A tryptophan on a loop is the most distinctive residue of this site on a YdhG-like domain-containing protein. The strands beside it carry a tyrosine and a mix of charged and polar side chains.

Target sequence: MAPVAKKTAKAKTTAKKAASKAAGTSESGKSASQLIDARIRELNGWRGETLSRMRELILEADPEIVEEWKWSNPVWSRNGIICTGESYKSHVKLTFARGASVPDPSKLFNSSLEGNMRRAIDIKEGEQVDARAFKTLIKAAVARNSSKS

Starting minibinder, 72 residues: NPNLTPGEAERKRKTNERLQREYAAKKTEIVRRGKEAAARAGSDPAAARLADELDDEEEKEADSFLAAIAAN

Predicted starting complex, target first:
Amino acid sequence: MAPVAKKTAKAKTTAKKAASKAAGTSESGKSASQLIDARIRELNGWRGETLSRMRELILEADPEIVEEWKWSNPVWSRNGIICTGESYKSHVKLTFARGASVPDPSKLFNSSLEGNMRRAIDIKEGEQVDARAFKTLIKAAVARNSSKS
Amino acid sequence: NPNLTPGEAERKRKTNERLQREYAAKKTEIVRRGKEAAARAGSDPAAARLADELDDEEEKEADSFLAAIAAN
């Protein structure tokens, strides 16, 4: 499952990208995964590394999660939005749309704690989110979306 | 939502579309002002503070928008 979007870029992506560059493809021709790739490269430093790691963990937790690009940010969805990935000067923020109703036994949520529905994880430079706990949280968020449908 | 009538579903969809357009316009302006302030920040302490404030404002607006979408 190695965050497939990265590795794949899909086997034929290399040929398609070269052709697209040569043809002058519009921005509307880029996939959400390509836009997320570009954001990670644009951030370039610890924020790019952080966003890339969290993306990989999200997709490892559930390979049926779909990558989207909304509001100029990464969005990960399965039966509705699971979370979004925003980057700010001092932190990367993962916002969970229904986080208030998702079990979080490891207490990963540390932001938006007063929200009626949302919770978030703010990740500062040098901080590491426990991979196993985070993937468990993602699976719980997927389960929450499925039970609402 | 299986409990929504077609009319209710359409009103929620239109509300979300309006919220998204309004947020996109706000975000575009905040980002523009932030880039302008950041370009001056190396030589102007007031511009450096403004750039930080606009970054915080961007986060606040995103938070409010996501809350509104979730509540709708």
């Amino acid at each position: 499952m190695a965050p497939v979007a990265k590795k794949t870029a899909k086997a034929k992506t290399t040929a398609k990208k070269a052709a697209s560059k040569a043809a002058g493809t519009s921005e509307s021709g880029k996939s959400a995964s390509q836009l997320i790739d570009a954001r990670i490269r644009e951030l370039n430093g610890w924020r790019g590394e952080t966003l890339s790691r969290m993306r990989e963990l999200i997709l490892e937790a559930d390979p049926e999660i779909v990558e989207e690009w909304k509001w100029s940010n990464p969005v990960w969805s399965r039966n509705g939005i699971i979370c979004t990935g925003e980057s700010y000067k001092s932190h990367v923020k993962l916002t969970f749309a229904r986080g208030a109703s998702v079990p979080d036994p490891s207490k990963l949520f540390n932001s938006s704690l007063e929200g009626n529905m949302r919770r978030a994880i703010d990740i500062k430079e040098g901080e590491q989110v426990d991979a196993r706990a985070f993937k468990t949280l993602i699976k719980a968020a997927v389960a929450r979306n499925s039970s609402k449908s | 939502n299986p409990n929504l009538t077609p009319g209710e579903a359409e009103r929620k969809r239109k509300t979300n579309e309006r919220l998204q357009r309004e947020y996109a316009a706000k975000k575009t302006e905040i980002v523009r002002r932030g880039k302008e302030a950041a370009a001056r920040a190396g030589s102007d302490p007031a511009a450096a503070r403004l750039a930080d404030e606009l970054d915080d404002e961007e986060e606040k607006e995103a938070d409010s928008f996501l809350a509104a979408i979730a509540a709708n």

Every structure and binding outcome here came from a prediction, and none was measured.

At the start, the binder's first helix met the target's W71 through Q20, Y23 and K27. Its second helix added F65 and L66 against that ring and presented a row of acidic side chains to the target's Y88, K89, K93 and R118. Each design below was made from the best one so far, the baseline, and compared with it.

D55L+E59R replaced two of those acids. D55 had rested against the target's Y88 and K89 and hydrogen-bonded to the K89 backbone, while E59 had touched Y88, hydrogen-bonded to H91 and formed a salt bridge with K93. On a quick computed pass, the pair seemed to hurt binding badly. No reliable pose emerged. Arginine may have repelled K93, though either mutation could be responsible.

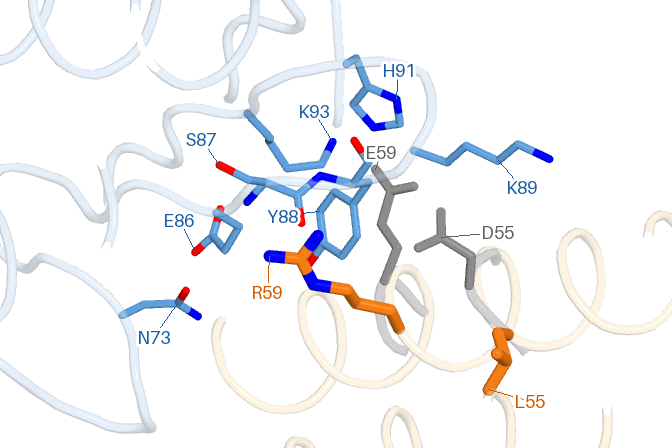
D55L+E59R laid onto the baseline's pose near target Y88, K89, H91 and K93, with old side chains gray, new ones orange and target residues blue. Dashes in these pictures mark polar contacts in a single prediction; the text follows the consensus of the predictions, so the two can differ.

E59I+D63Y swapped out the acids that paired with the target's K93 and R118. Introduced into this binder, it was a large predicted setback, and the complex could not be modelled with confidence. Uncharged replacements presumably left both positive charges without partners.

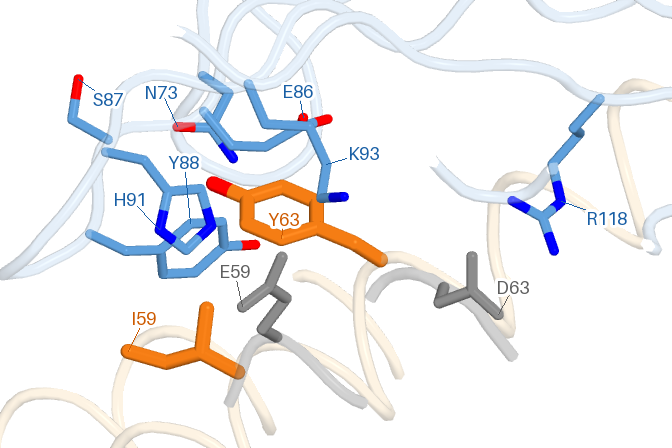
E59I+D63Y laid onto the baseline's pose near target H91, K93 and R118.

K27Y changed the first-helix lysine that hydrogen-bonded to the backbone of the target's W71. Against the baseline, it lost on predicted binding. The tyrosine leaned on the target's S72, and binder D52 gained packing against K89, but neither apparently made up for the hydrogen bond.

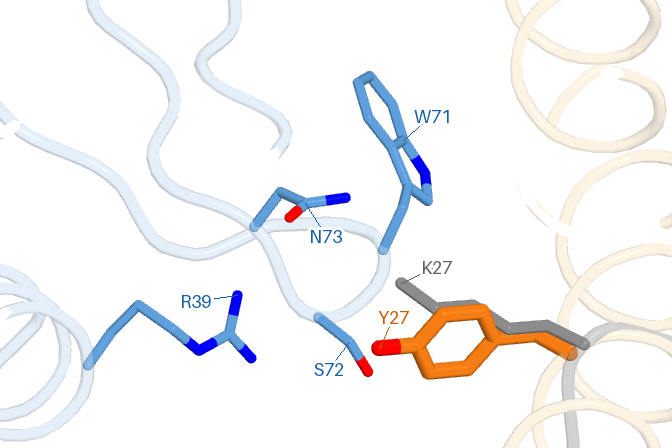
K27Y beside target W71, S72 and N73.

K27Y+L66Q combined that mutation with a change to the leucine lying against the target's W71 and T95. Modelled binding worsened sharply, leaving no trustworthy pose. The drop exceeded that of K27Y alone, suggesting that polar glutamine was a poor substitute beside the tryptophan.

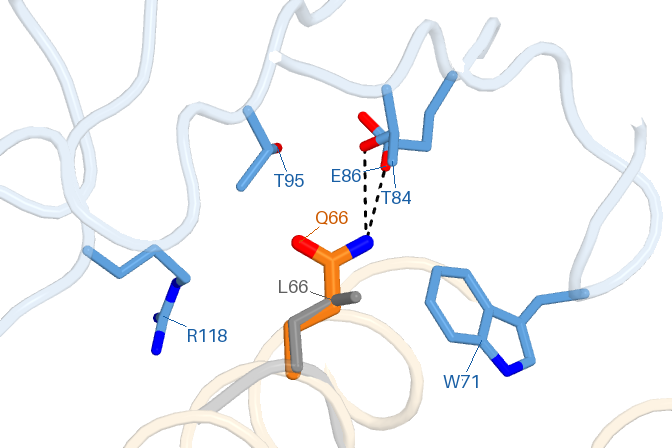
L66Q among target W71, T84 and T95.

E58K reversed a charge on the second helix, where the glutamate had rested on the target's Y88. It was expected to improve binding greatly, and it became the baseline. The lysine touched the same tyrosine, so contacts alone do not explain the gain. A positive charge may have eased repulsion within this acidic helix or with the target's E86.

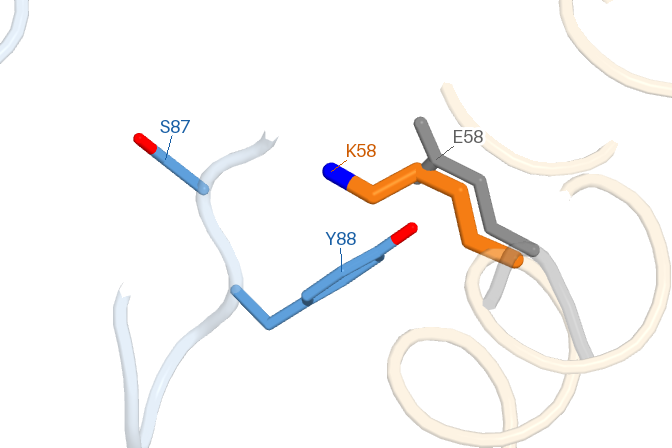
E58K next to target S87 and Y88.

K58M+F65Y altered the new lysine on the target's Y88 and the phenylalanine on W71. Next to the baseline, this variant was predicted to bind far worse, and its placement was uncertain. Losing the charge or adding a hydroxyl near W71 could each have contributed.

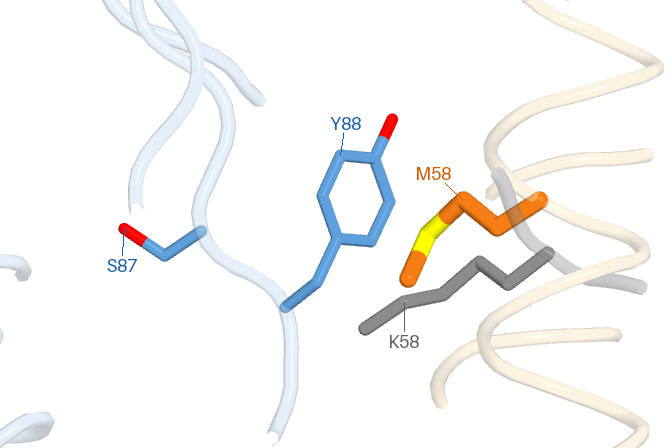
K58M next to target S87 and Y88.

A24M+A62S enlarged an alanine on each helix. A24 had made no consistent contact, and A62 had only grazed the target's Y88. The pair seemed to help computed binding and was carried forward. M24 reached the target's W71, S62 hydrogen-bonded to its E86, and binder Q20 gained a hydrogen bond to W71. A flexible nonpolar chain suits an aromatic ring and a hydroxyl suits a carboxylate, so either mutation may have helped.

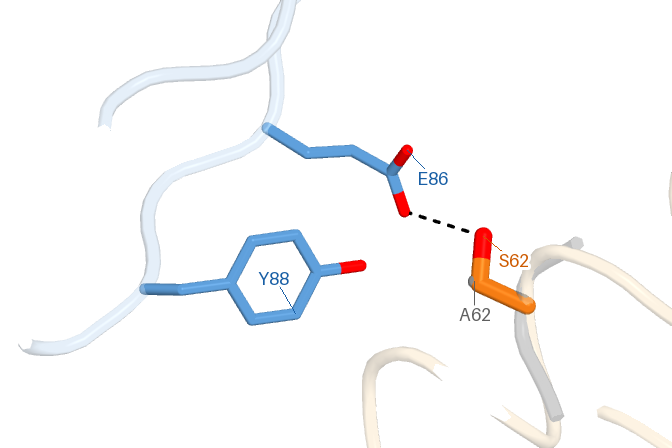
A62S near target E86 and Y88.

M24F+K27S changed the methionine touching the target's W71 and the lysine bonded to its backbone. In this binder, it was a setback for predicted binding. Neither replacement kept a stable contact. Serine was probably too short, and the rigid phenyl ring may have fitted less readily than methionine.

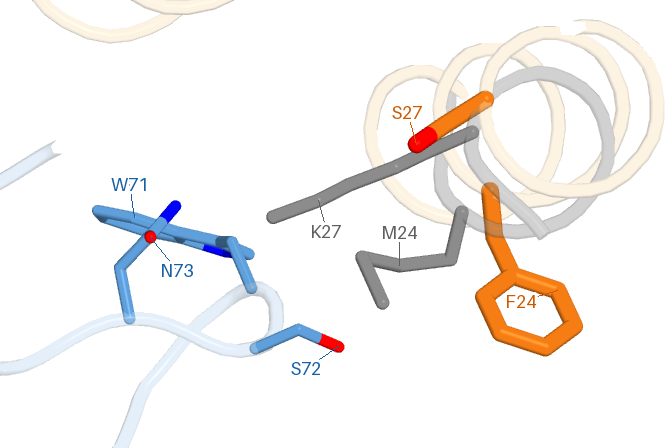
M24F+K27S beside target W71, S72 and N73.

Q20V+M24L replaced two residues packed against the target's W71, with Q20 also hydrogen-bonded to it. Against the baseline, it likely tied on modelled binding and was not kept. Both new side chains still touched the ring, hinting that nonpolar contact there could serve without the hydrogen bond.

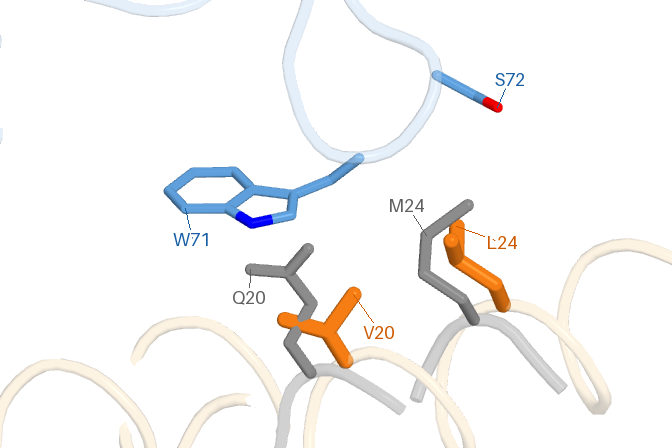
Q20V+M24L beside target W71 and S72.

Y23M removed a first-helix ring that, in this baseline, only brushed the target's W71 and E86. Predicted binding worsened. Methionine found no lasting contact, and binder Q20 lost its hold on W71, although K27 gained a salt bridge to the target's E86 and K58 a hydrogen bond to its S87 backbone. The tyrosine may have helped position its neighbors around the tryptophan.

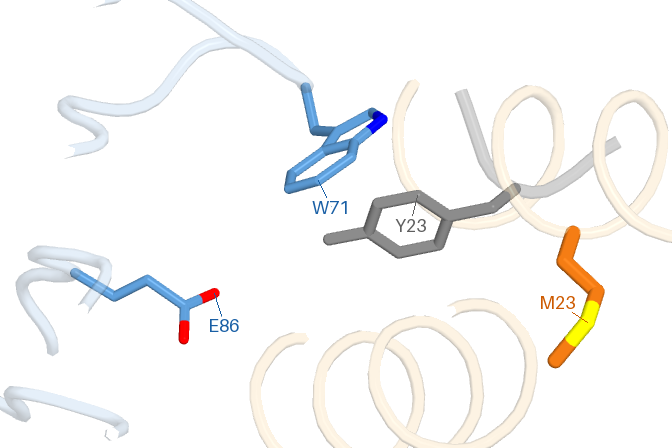
Y23M near target W71 and E86.

E59V changed only the glutamate that engaged the target's Y88, H91 and K93. It was expected to weaken binding severely, and no convincing pose remained. Valine's side chain can form neither a hydrogen bond nor a salt bridge, which probably accounts for the loss.

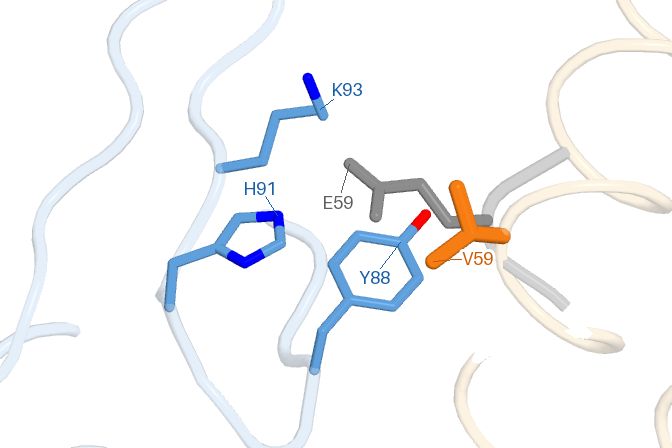
E59V among target Y88, H91 and K93.

E59M offered the same three target residues a longer, more flexible side chain. This variant also bound far worse than the baseline in the prediction, again without a dependable pose. Length was apparently no substitute for the carboxylate, even though the glutamate sat close to the target's negatively charged D122.

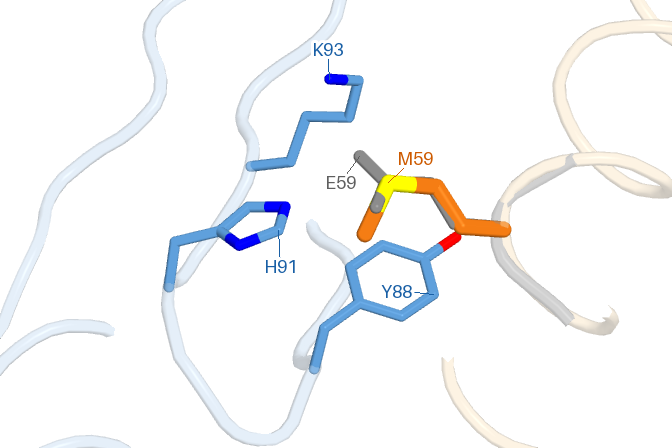
E59M laid onto the baseline's pose near target Y88, H91 and K93.

Q20E+K58R made conservative swaps at the glutamine bonded to the target's W71 and the lysine on Y88. The pair seemed neutral for computed binding, so the baseline stayed. R58 kept Y88 and added a hydrogen bond to the target's S87 backbone, while E20 only skimmed W71 and binder L66 lost contact with R118. Gains and losses may have cancelled.

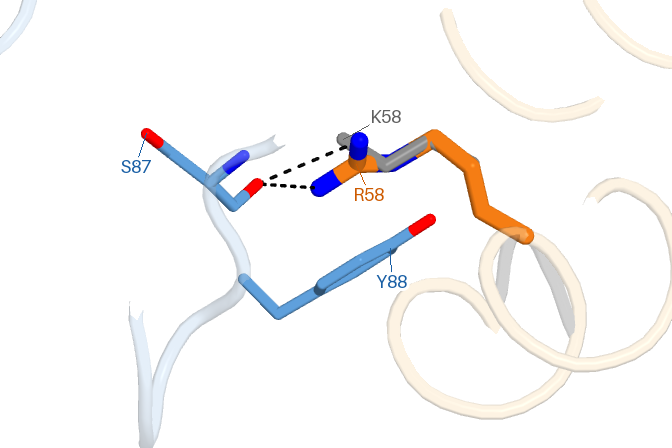
K58R next to target S87 and Y88.

I69Y+A70F put aromatic rings at the end of the second helix, where I69 had lacked a regular partner and A70 had scarcely reached the target's M117. The pair was a predicted improvement and joined the baseline. Y69 settled against the target's W71 and F70 against I81 and A97, although binder L66 lost contact with R118. The larger side chains likely buried more nonpolar surface, but neither was tested alone.

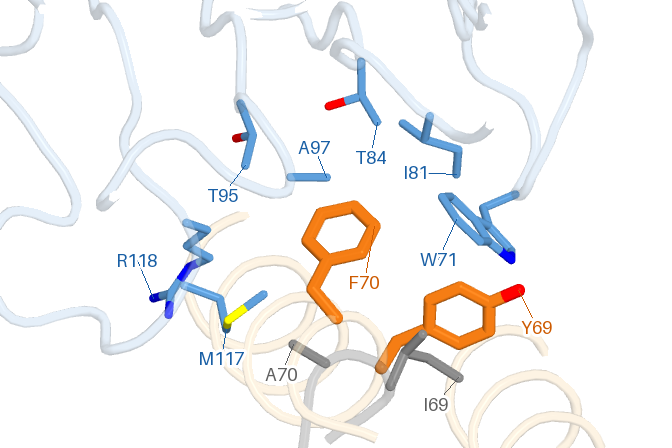
I69Y+A70F among target W71, I81, A97 and M117.

Y23R+L66Y changed the tyrosine now resting on the target's W71 and the leucine touching W71 and T95. Against the baseline, it lost on modelled binding. Y66 retained both partners, added the target's T84 and E86, and hydrogen-bonded to T84, while R23 held no stable contact. Given the Y23M result, losing the ring at 23 is a plausible cause, though the effect of Y66 alone is unknown.

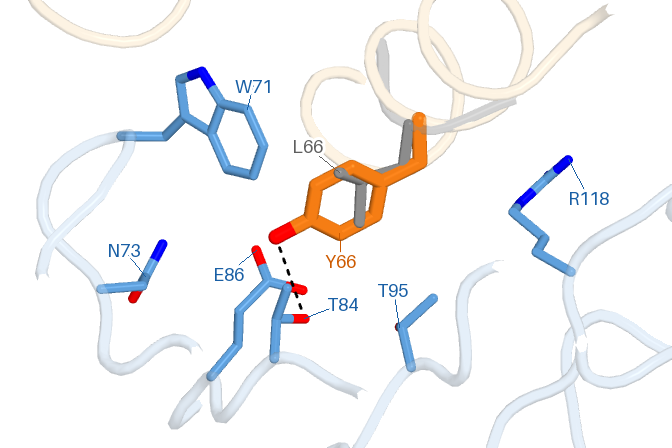
L66Y among target W71, T84, E86 and T95.

A38E+E61L altered one position on each helix, neither in regular contact with the target. Predicted binding held, and the pair was not kept. E38 formed a salt bridge with the target's K89, binder D52 stopped packing against that lysine, and L61 stayed out of contact. K89 already had an acidic partner, so another perhaps added little.

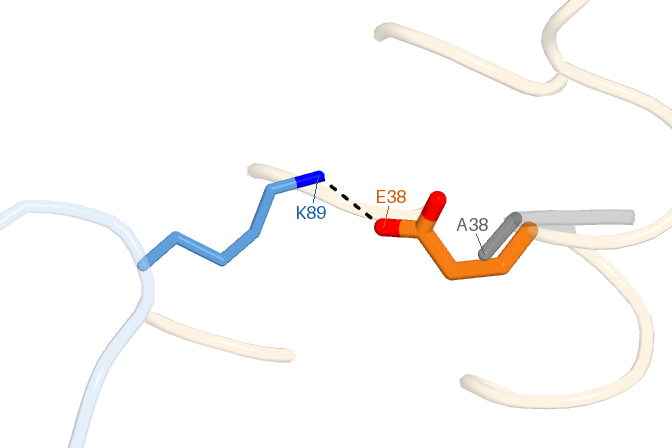
A38E near target K89.

K58R, this time alone, replaced the lysine lying on the target's Y88. It was expected to leave binding about as it was, and lysine stayed. Arginine again touched Y88 and bonded to the target's S87 backbone, while binder Y23 lost its packing on W71. Either long, positive side chain seemed to serve.

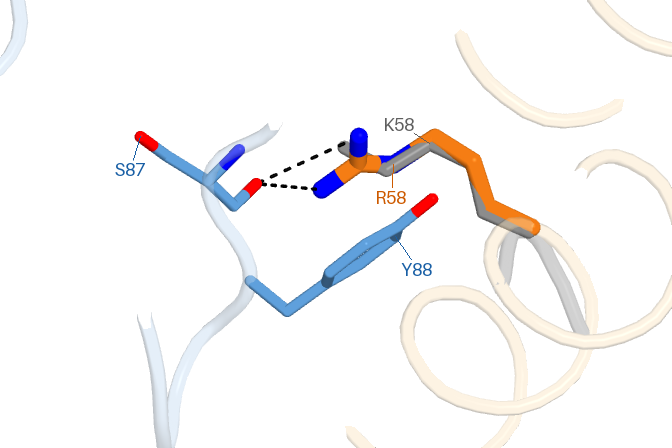
K58R beside target S87 and Y88.

The best design overall carried A24M+E58K+A62S+I69Y+A70F. It had a confidently modelled interface and was predicted to bind far better than the start.

Final sequence: NPNLTPGEAERKRKTNERLQREYMAKKTEIVRRGKEAAARAGSDPAAARLADELDDEKEKESDSFLAAYFAN

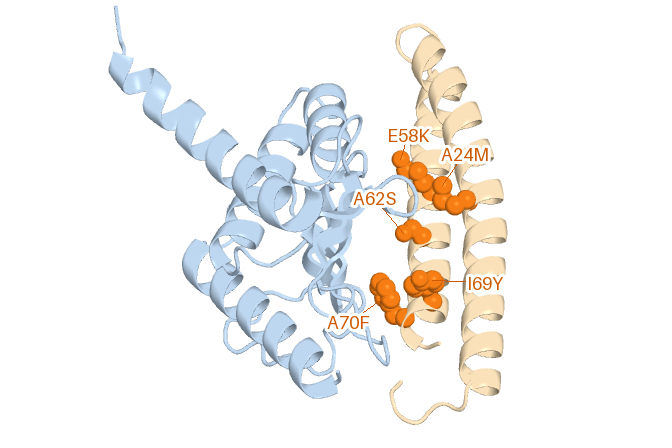
The final complex, with the target pale blue, the binder pale orange and side chains that differ from the start as orange spheres.

The predictions favor a binder that surrounds the target's W71 with aromatic and nonpolar side chains, here Y23, M24, F65, L66 and Y69, while K27 hydrogen-bonds to its backbone. Binder positions 20 and 24 allow some latitude, since valine and leucine together did about as well. The best design also offers a small hydroxyl at 62 to the target's E86 and a ring at 70 to its I81 and A97, though each arrived with a second mutation.

Along the strands, the predictions favor glutamate at binder position 59 for the target's H91 and K93, and lysine or arginine at 58 against Y88. The acids at 52, 55 and 63 were retained but never tested singly. The changes to avoid are replacing E59, putting an acid at 58, giving up Y23 or K27, and probably placing glutamine at 66.